The surface this binder covers is mostly a sheet of beta strands, where leucine and valine side chains lie among arginines, threonines and other polar residues, with a hydrophobic N-terminal helix nearby. It belongs to a lipocalin-like domain-containing protein from Flavobacterium.

Target sequence: MKHLLALALAFLCNFAFAQTDTQLRYTSSSRQFFMWNEKTQSYELKDNEEEHSLIDIREQVNKNSGYAVICMTDDGKTRLFHGNITGYTKSENGESTWSLRSKILKSRIVLNVEKKTLTYSYEANDERYMKIFVFKLEFPE

The binder is a minibinder of 69 residues in three helices.

Starting sequence: SSVLEEIFEYIEKNEDLIDEFISYIKYAISALDLLGSNNASKKKIKEVIQILQKELFFFFKEVLELINQ

Co-folded model of the target and the binder:
């Protein structure tokens, strides 16, 4: 069994290395969290935290495939979000949108370089509305 | 053989399970590389490892449930 696992990992490493991709990495030291408010029929700011977050977007072959990982701290605990890229669009105003899918979670990432924001939103199984994180990005532009 | 061997033998015969395991490995490597490249705290590294271990355990449990159907 150990040799079968080792062979699988070696094969995966070779397979992943042979794939051409683009890697986009962002860091953030501030984020906002929004949830839907039924009374106001709008998304309400629920939290504003000065916490360090790490974001990695890896595009495979083209922009419509790959995966993304977000690592953040939420109320003193680490949260890890991830998903496979299922689609990509770029708006005329320069916003990039990646659609993401994991086992039970639909999500998306919207990057606005001009505003230096990255918005991660997801739809959880037990909730009807999206949960939205807006990260203020740190980069030299 | 062991339960773990039975799990891996079942996985390798099912393309969807192979794809799911590959996806786990890819994002696990990405998460750890992201932490290492950004000098993440020991606390954050430990917490991410615990999350990854929990997700792997859950995946193996799901496979075992399929075997026992």
């Amino acid at each position: 069994m150990k040799h079968l696992l080792a062979l699988a990992l070696a094969f995966l490493c070779n397979f992943a290395f042979a794939q051409t991709d683009t890697q986009l990495r962002y860091t953030s030291s501030s984020r906002q969290f929004f949830m839907w408010n039924e009374k106001t029929q709008s998304y309400e700011l629920k939290d504003n935290e000065e916490e360090h977050s790490l974001i990695d977007i890896r595009e495979q072959v083209n922009k419509n495939s790959g995966y993304a990982v977000i690592c953040m701290t939420d109320d003193g605990k680490t949260r890890l979000f991830h998903g496979n890229i299922t689609g990509y669009t770029k708006s005329e105003n320069g916003e990039s949108t990646w659609s993401l899918r994991s086992k039970i979670l639909k999500s998306r990432i919207v990057l606005n370089v001009e505003k230096k924001t990255l918005t991660y939103s997801y739809e959880a199984n037990d909730e009807r509305y999206m949960k939205i994180f807006v990260f203020k990005l740190e980069f030299p532009e | 053989s062991s339960v773990l061997e039975e799990i891996f033998e079942y996985i390798e015969k099912n393309e969807d399970l192979i794809d799911e395991f590959i996806s786990y490995i890819k994002y696990a490597i990405s998460a750890l590389d992201l932490l290492g490249s950004n000098n993440a705290s020991k606390k954050k590294i430990k917490e991410v490892i615990q999350i990854l271990q929990k997700e792997l355990f859950f995946f193996f449990k799901e496979v075992l449930e399929l075997i026992n159907q």

Every structure here is a computational prediction, and every outcome is calculated from the modelled interface rather than measured. Swaps are always made in the binder, and each mutant is compared with the parent sequence, the best design up to that point.

Q: Leu34, in helix 2, rests against target Arg25, Leu54, Ile55 and Asp56. In helix 3, Val48 grazes target Cys71 and Thr78, and Leu52 meets target Leu80. With Leu34 to Ala, Val48 to Ile and Leu52 to Met, is predicted binding worse?

A: Yes, far worse, and no reliable complex emerges. Alanine probably leaves a gap where leucine reaches four target residues, though the other swaps may contribute.

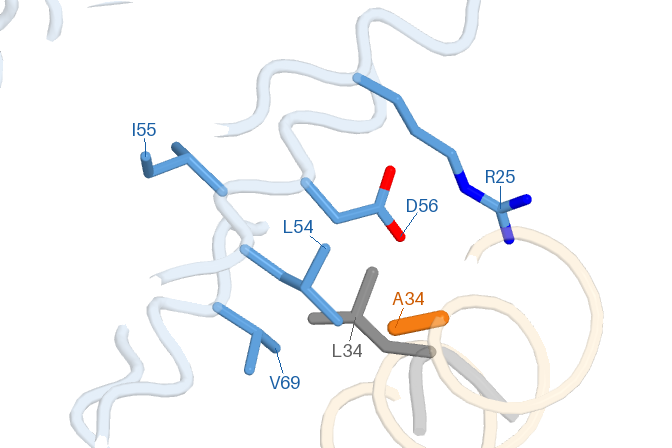
Leu34 to Ala, with the old side chain gray, the new one orange, and target Arg25, Leu54, Ile55, Asp56 and Val69 blue. The close-ups each come from a single predicted structure, whose polar contacts are dashed; the discussion ignores those that don't recur across predictions.

Q: Ser37, in helix 2, hydrogen-bonds to target Arg25, while Gln53, in helix 3, has no steady partner. Might Ser37 to Asp with Gln53 to Glu be expected to bind more poorly?

A: No; it should bind better, and it becomes the parent sequence. Asp37 lies against target Arg25 and forms a salt bridge, while binder Asp33 loses its bridge to that arginine. Glu53 finds no partner, so the new charge pair is the likelier cause.

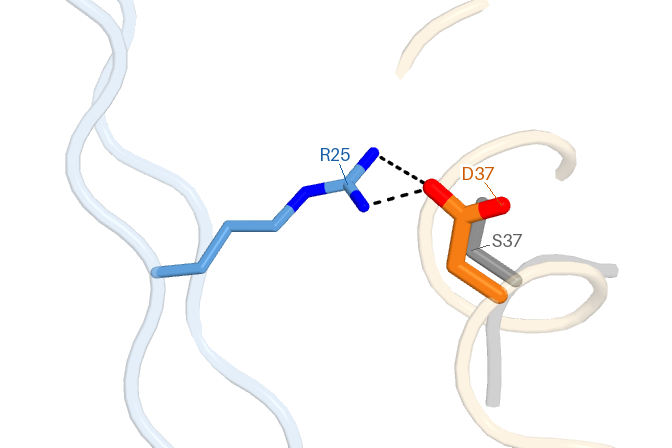
Ser37 to Asp beside target Arg25.

Q: Lys26, in helix 2, leans on target Tyr67, and Lys44, in helix 3, hydrogen-bonds to target Thr73. Do Lys26 to Asn and Lys44 to Thr improve predicted binding?

A: No, they are roughly neutral, and the parent sequence stays. Asn26 still meets target Tyr67, while Thr44 loses the hydrogen bond. Gains elsewhere, including a salt bridge from binder Glu20 to target Lys103, may offset the losses.

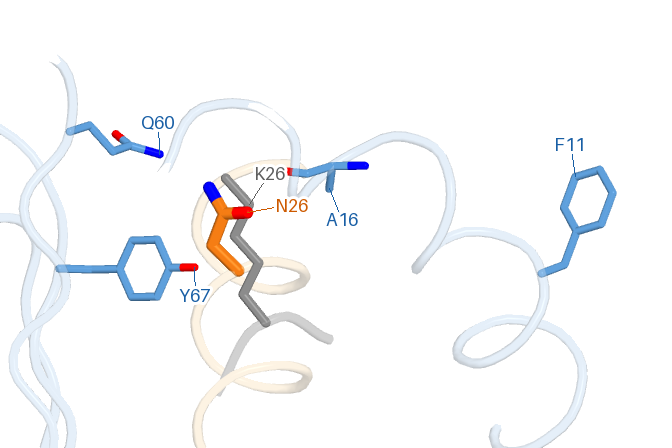
Lys26 to Asn with target Phe11, Ala16, Gln60 and Tyr67.

Q: Glu9, in helix 1, has no lasting contact, loop residue Asn38 touches target Leu54, and Leu52 touches target Leu80. Is a mutant with Glu9 to Leu, Asn38 to Ile and Leu52 to Met predicted to bind worse?

A: Yes, much worse. Ile38 keeps its contact and Leu9 makes none, but Met52 lets go of target Leu80. Met52 has now appeared in two poor mutants, which makes it a suspect without isolating it.

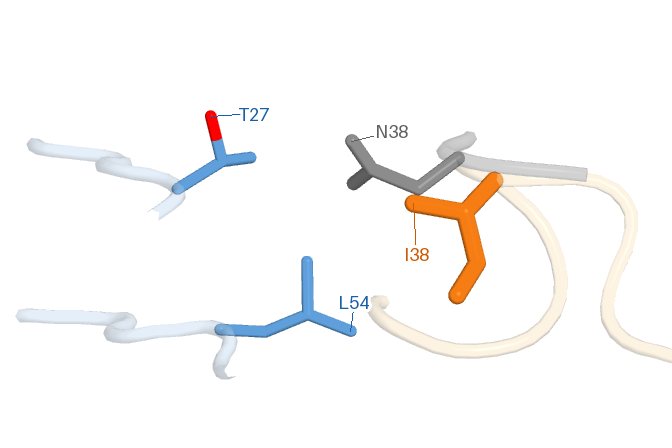
Asn38 to Ile near target Thr27 and Leu54.

Q: In helix 2, Ile29 brushes target Arg58 and Asp33 forms a salt bridge with it. Glu55, in helix 3, hydrogen-bonds to target His82. Might Ile29 to Met, Asp33 to Ser and Glu55 to Lys be expected to weaken binding?

A: Yes, far poorer binding is expected. Met29 has no steady contact, Ser33 hydrogen-bonds to target Arg25, and Lys55 still bonds to target His82. Losing the charge pair with target Arg58 is a plausible cause.

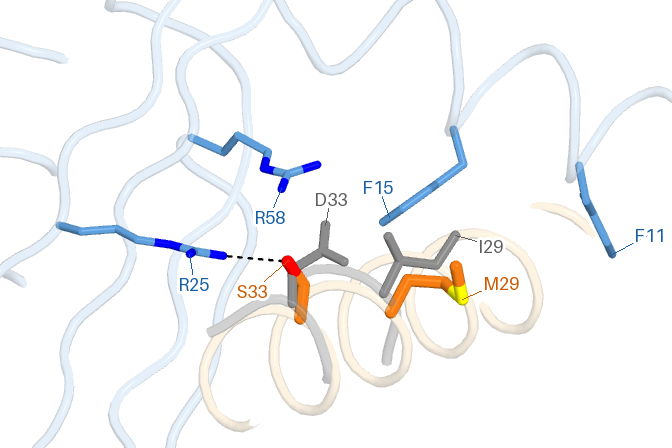
Ile29 to Met and Asp33 to Ser with target Phe11, Phe15, Arg25 and Arg58.

Q: Along helix 2, Ile25 has no steady partner, Ser30 hydrogen-bonds to target Asp56 and touches Tyr67 and Val69, and Leu35 skims target Leu54 and Cys71. Do Ile25 to Gln, Ser30 to Ile and Leu35 to Val improve modelled binding?

A: Yes, and all three enter the parent sequence. The binder shifts, with Ile30 against target Asp56, Arg58, Tyr67 and Val69, and Gln25 against Leu12 and Phe15 of the target's helix. Val35 stays marginal. Broader packing may outweigh the lost hydrogen bond, though no single swap can take the credit.

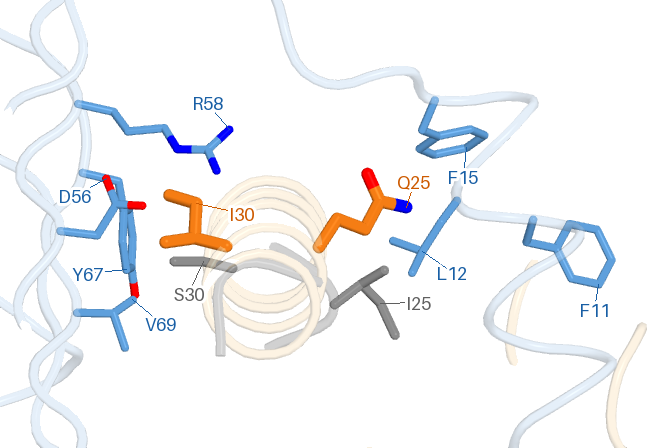
Ser30 to Ile and Ile25 to Gln with target Leu12, Phe15, Asp56, Arg58, Tyr67 and Val69.

Q: Lys26 now lies against target Phe17 and Tyr67, Lys44 touches target Cys71 and bonds to Thr73, and Glu65, in helix 3, has no partner. With Lys26 to Ile, Lys44 to Ile and Glu65 to Asp, is predicted binding worse?

A: Yes, far worse; the binder cannot be placed with confidence. Isoleucine branches close to the backbone and may fit poorly beside the aromatic rings at position 26, but the three effects are not separated.

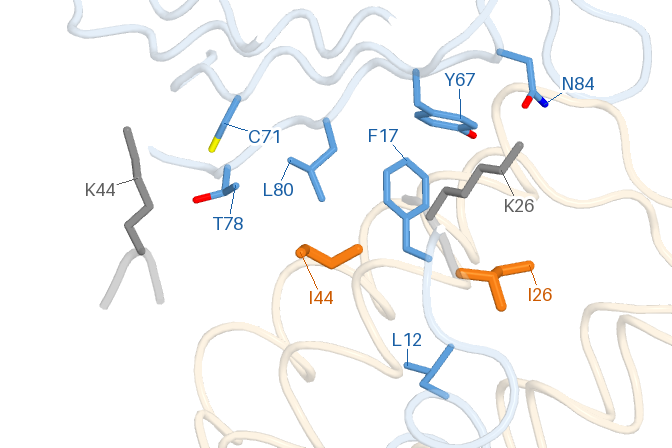
Lys26 to Ile and Lys44 to Ile, laid onto the parent's pose, with target Phe17, Tyr67, Cys71 and Thr78.

Q: Lys26 contacts those same two rings, and Asn38 contacts target Leu54. Might Lys26 to Val with Asn38 to Ser be expected to bind more poorly?

A: Yes, much poorer binding is expected, with no dependable pose. A second beta-branched residue at position 26 adds to the suspicion about that shape, although serine could also weaken the loop's contact.

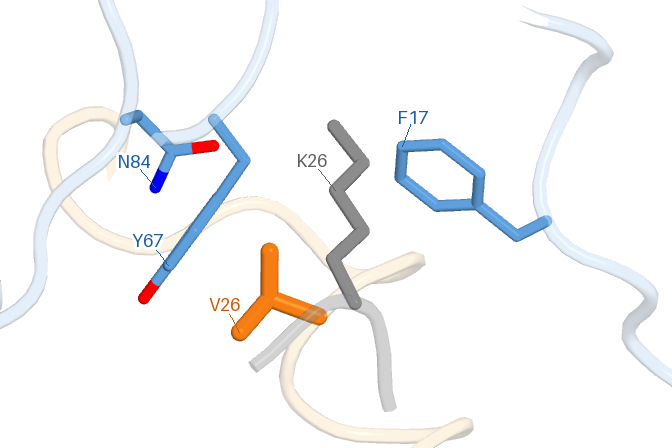
Lys26 to Val, laid onto the parent's pose, with target Phe17, Tyr67 and Asn84.

Q: In helix 3, Lys44 meets target Cys71 and Thr73, Leu52 now has no steady contact, and Leu56 sits on target Ala8. Do Lys44 to Ile, Leu52 to Ile and Leu56 to Ile improve predicted binding?

A: No, the result is roughly neutral. All three isoleucines touch the target only lightly, but binder Val35 and Val48 gain packing on target Cys71 and Leu80, perhaps in compensation. Tolerance of Ile44 here points further toward Ile26 in the earlier loss.

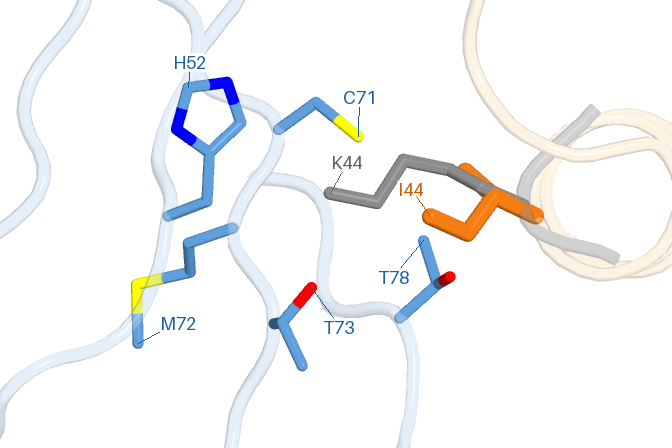
Lys44 to Ile near target Cys71, Thr73 and Thr78.

Q: In helix 2, Ser23 hydrogen-bonds to target Asn84, Asp33 pairs with target Arg58, and Leu34 nestles among target Arg25, Leu54, Ile55 and Asp56. Is a mutant with Ser23 to Thr, Asp33 to Thr and Leu34 to Phe predicted to bind worse?

A: Yes, far worse, and its placement is uncertain. Threonine cannot keep the salt bridge, and phenylalanine may be too bulky for the leucine's site.

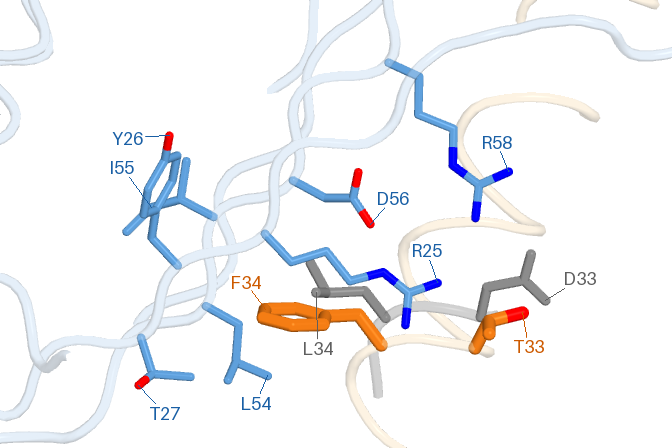
Leu34 to Phe and Asp33 to Thr with target Arg25, Leu54, Ile55, Asp56 and Arg58.

Q: Loop residue Ala40 has no steady partner, and Phe57, in helix 3, grazes target Met1 and Leu4. Might Ala40 to Met with Phe57 to Glu be expected to bind more poorly?

A: No; binding should be similar. Met40 reaches target His52 and Leu54, while Glu57 makes no lasting contact. The binder shifts and loses contacts with the target's helix, which may cancel the gain.

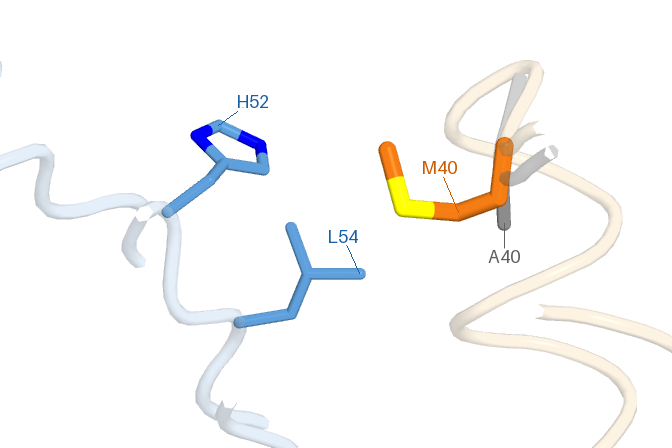
Ala40 to Met beside target His52 and Leu54.

Q: Asp19, in helix 2, holds no target residue, and Leu56 rests on target Ala8. Do Asp19 to Ala and Leu56 to Ile improve computed binding?

A: No, they make little difference. Ala19 remains without a partner and Ile56 meets target Leu5, apparently trading one hydrophobic contact for another. Some packing on target Phe11 and Phe15 disappears without evident cost.

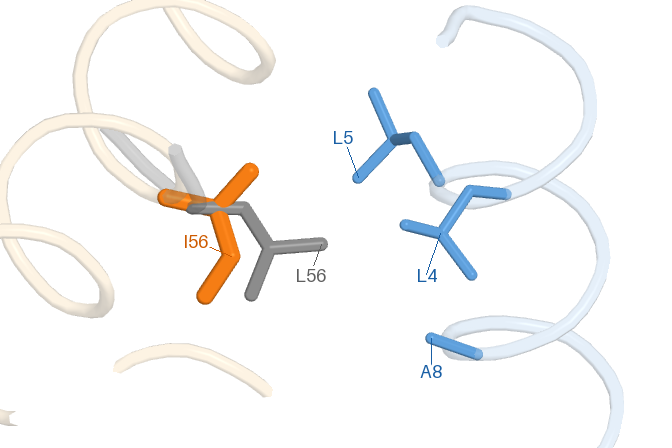
Leu56 to Ile with target Leu4, Leu5 and Ala8.

Q: Phe8, in helix 1, touches target Phe11, and Leu56 touches target Ala8. Glu47, in helix 3, hydrogen-bonds to both the backbone and side chain of target Thr78. With Phe8 to Val, Glu47 to Leu and Leu56 to Met, is predicted binding worse?

A: Yes, much worse. Val8 and Met56 lose their contacts, Leu47 only brushes target Thr78, and binder Lys43 loses its bond to target Gly76. A leucine side chain cannot hydrogen-bond, which probably explains much of the drop.

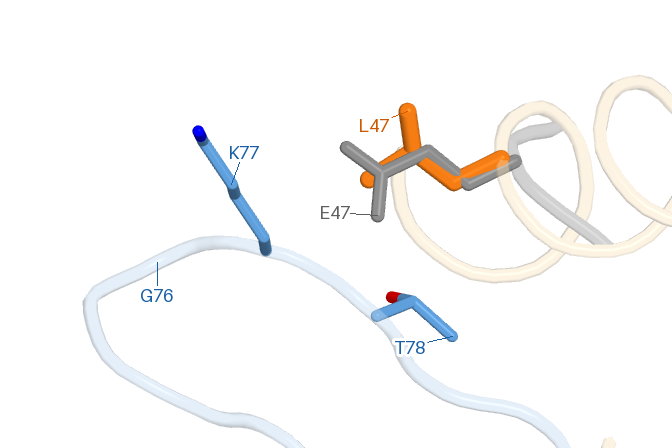
Glu47 to Leu beside target Gly76, Lys77 and Thr78.

Q: Loop residue Asn39 has no steady contact, and Phe57 only skims target Met1 and Leu4. Might Asn39 to Gly with Phe57 to Glu be expected to weaken binding?

A: No; it should be about the same. Gly39 has no partner, and Glu57 just reaches target Met1. Both positions seem peripheral.

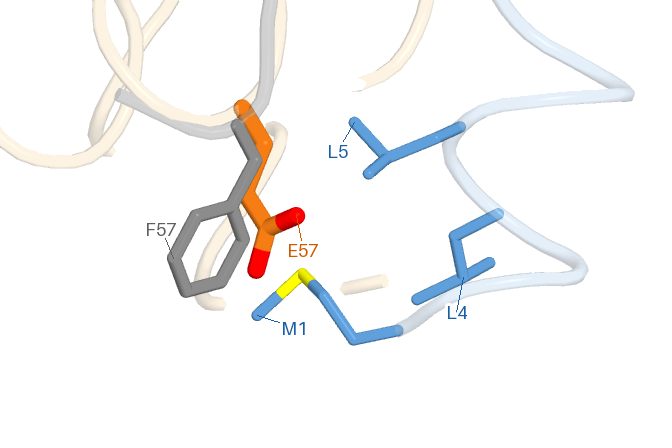
Phe57 to Glu near target Met1, Leu4 and Leu5.

Q: Ala28, in helix 2, lightly touches target Leu12, and Leu34 occupies its site by target Leu54 and Asp56. Do Ala28 to Lys and Leu34 to Glu improve predicted binding?

A: No, they make it far worse, leaving no trustworthy pose. Glutamate would put a negative charge beside target Asp56, and lysine might crowd the target's helix. Small, bulky and charged replacements for Leu34 have all fared badly, though always alongside other swaps.

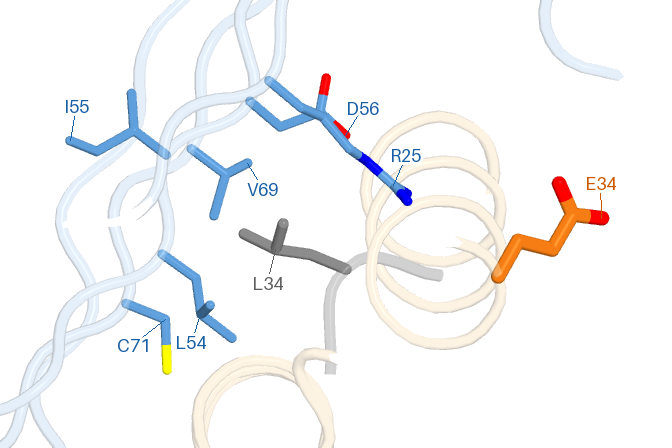
Leu34 to Glu, laid onto the parent's pose, with target Arg25, Leu54, Ile55 and Asp56.

Q: Phe8 contacts target Phe11, Ala40 has no partner, and Lys44 contacts target Cys71 and Thr73. Is a mutant with Phe8 to Leu, Ala40 to Met and Lys44 to Ile predicted to bind worse than the parent sequence?

A: No, the two are comparable. Leu8 loses its contact and Ile44 only grazes the target, while Met40 settles on target His52 and Leu54, possibly balancing them. Neither Phe8 nor Lys44 appears essential.

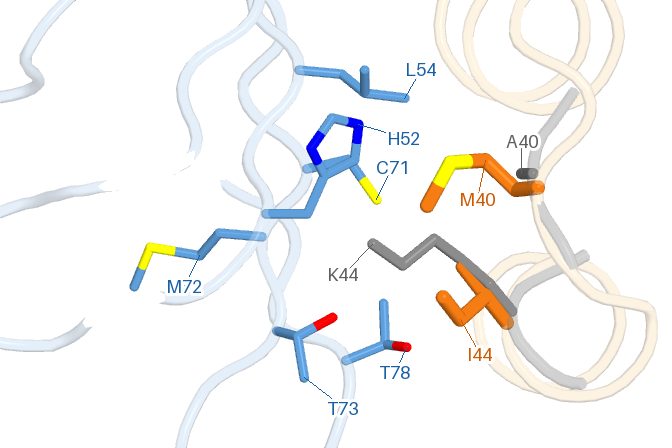
Lys44 to Ile and Ala40 to Met with target His52, Leu54, Cys71 and Thr73.

Q: Asn38 lies against target Leu54, and Glu53 now reaches target Met1 and Leu5. Do Asn38 to Thr and Glu53 to Ile improve modelled binding?

A: No, they are roughly neutral. Thr38 keeps the loop's contact, Ile53 has none, and the binder shifts, shedding some packing on the target's helix. Those helix contacts again seem individually dispensable.

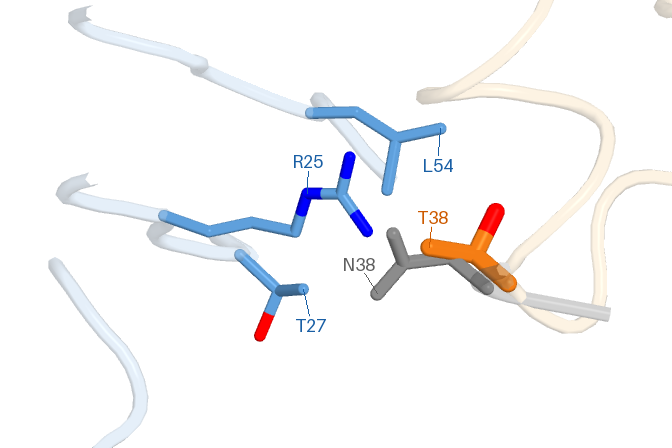
Asn38 to Thr with target Arg25, Thr27 and Leu54.

Q: Val35 brushes target Leu54 and Cys71, while Ile51, in helix 3, presses on target Thr78 and Leu80. Might Val35 to Ala with Ile51 to Tyr be expected to bind more poorly?

A: Yes, far poorer binding is expected, and no convincing complex forms in the prediction. Tyrosine may be too large to lie between the helix and this strand, although the alanine could share the blame.

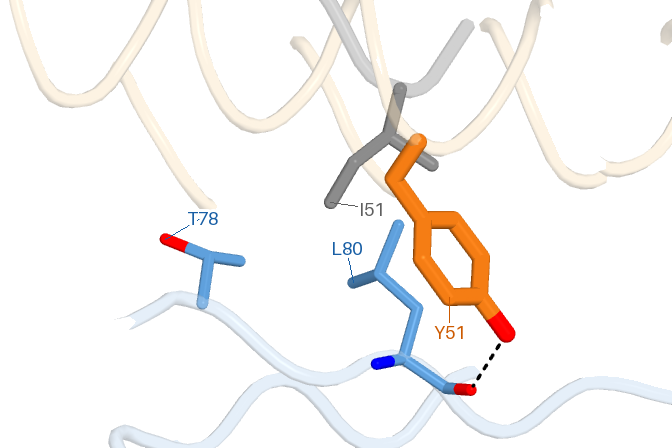
Ile51 to Tyr beside target Thr78 and Leu80.

Q: Ile30 covers target Asp56, Arg58, Tyr67 and Val69, and Ile51 covers target Thr78 and Leu80. Do Ile30 to Asn and Ile51 to Asn improve predicted binding?

A: No, they make it much worse, with no reliable placement. Amides are costly to bury without hydrogen-bond partners, so one or both probably fail to replace isoleucine's nonpolar packing.

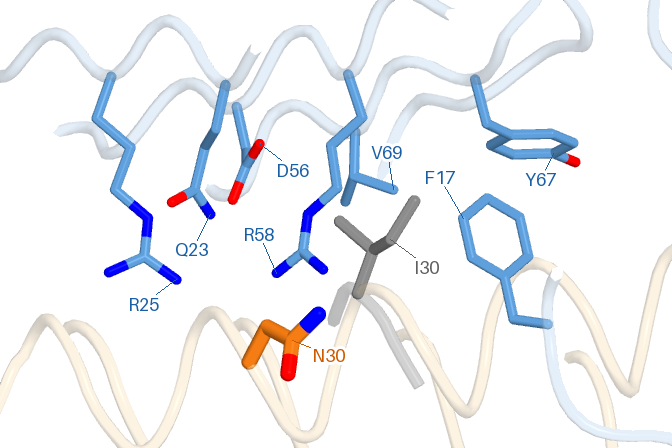
Ile30 to Asn, laid onto the parent's pose, with target Asp56, Arg58, Tyr67 and Val69.

The best design overall carries Ile25 to Gln, Ser30 to Ile, Leu35 to Val, Ser37 to Asp and Gln53 to Glu. It is predicted to bind far better than the start, with a confidently modelled interface.

Final sequence: SSVLEEIFEYIEKNEDLIDEFISYQKYAIIALDLVGDNNASKKKIKEVIQILEKELFFFFKEVLELINQ

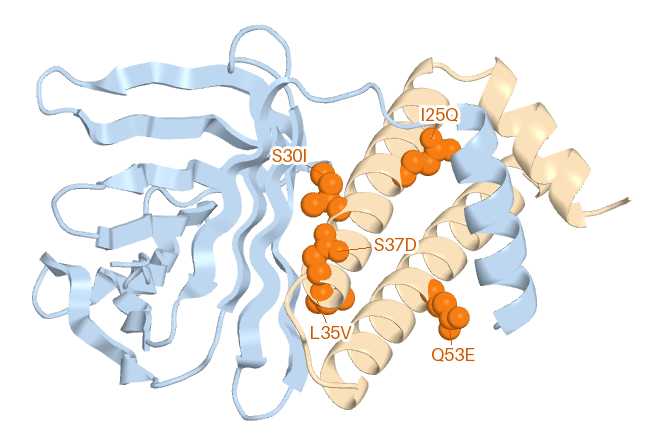
The final complex, with the target pale blue, the binder pale orange, and side chains that differ from the start as orange spheres.

The predictions favor a binder that lays medium-sized aliphatic side chains on the target's sheet: Ile30 by target Tyr67 and Val69, Leu34 by target Leu54 and Ile55, and Ile51 by target Thr78 and Leu80. Around these they favor acidic residues with specific partners, Asp33 for target Arg58, Asp37 for target Arg25, and Glu47 for the hydrogen bonds to target Thr78. At binder position 26, beside target Tyr67, lysine serves and asparagine appears tolerable.

There is more latitude at binder positions 39, 40, 44, 53 and 57, and in individual contacts with the target's helix. Because the swaps come in groups, each position's role remains an inference. With that caution, the predictions argue against beta-branched residues at 26, small, aromatic or charged replacements at 34, asparagine at 30 and 51, tyrosine at 51, methionine at 52, and removal of the acids at 33 and 47.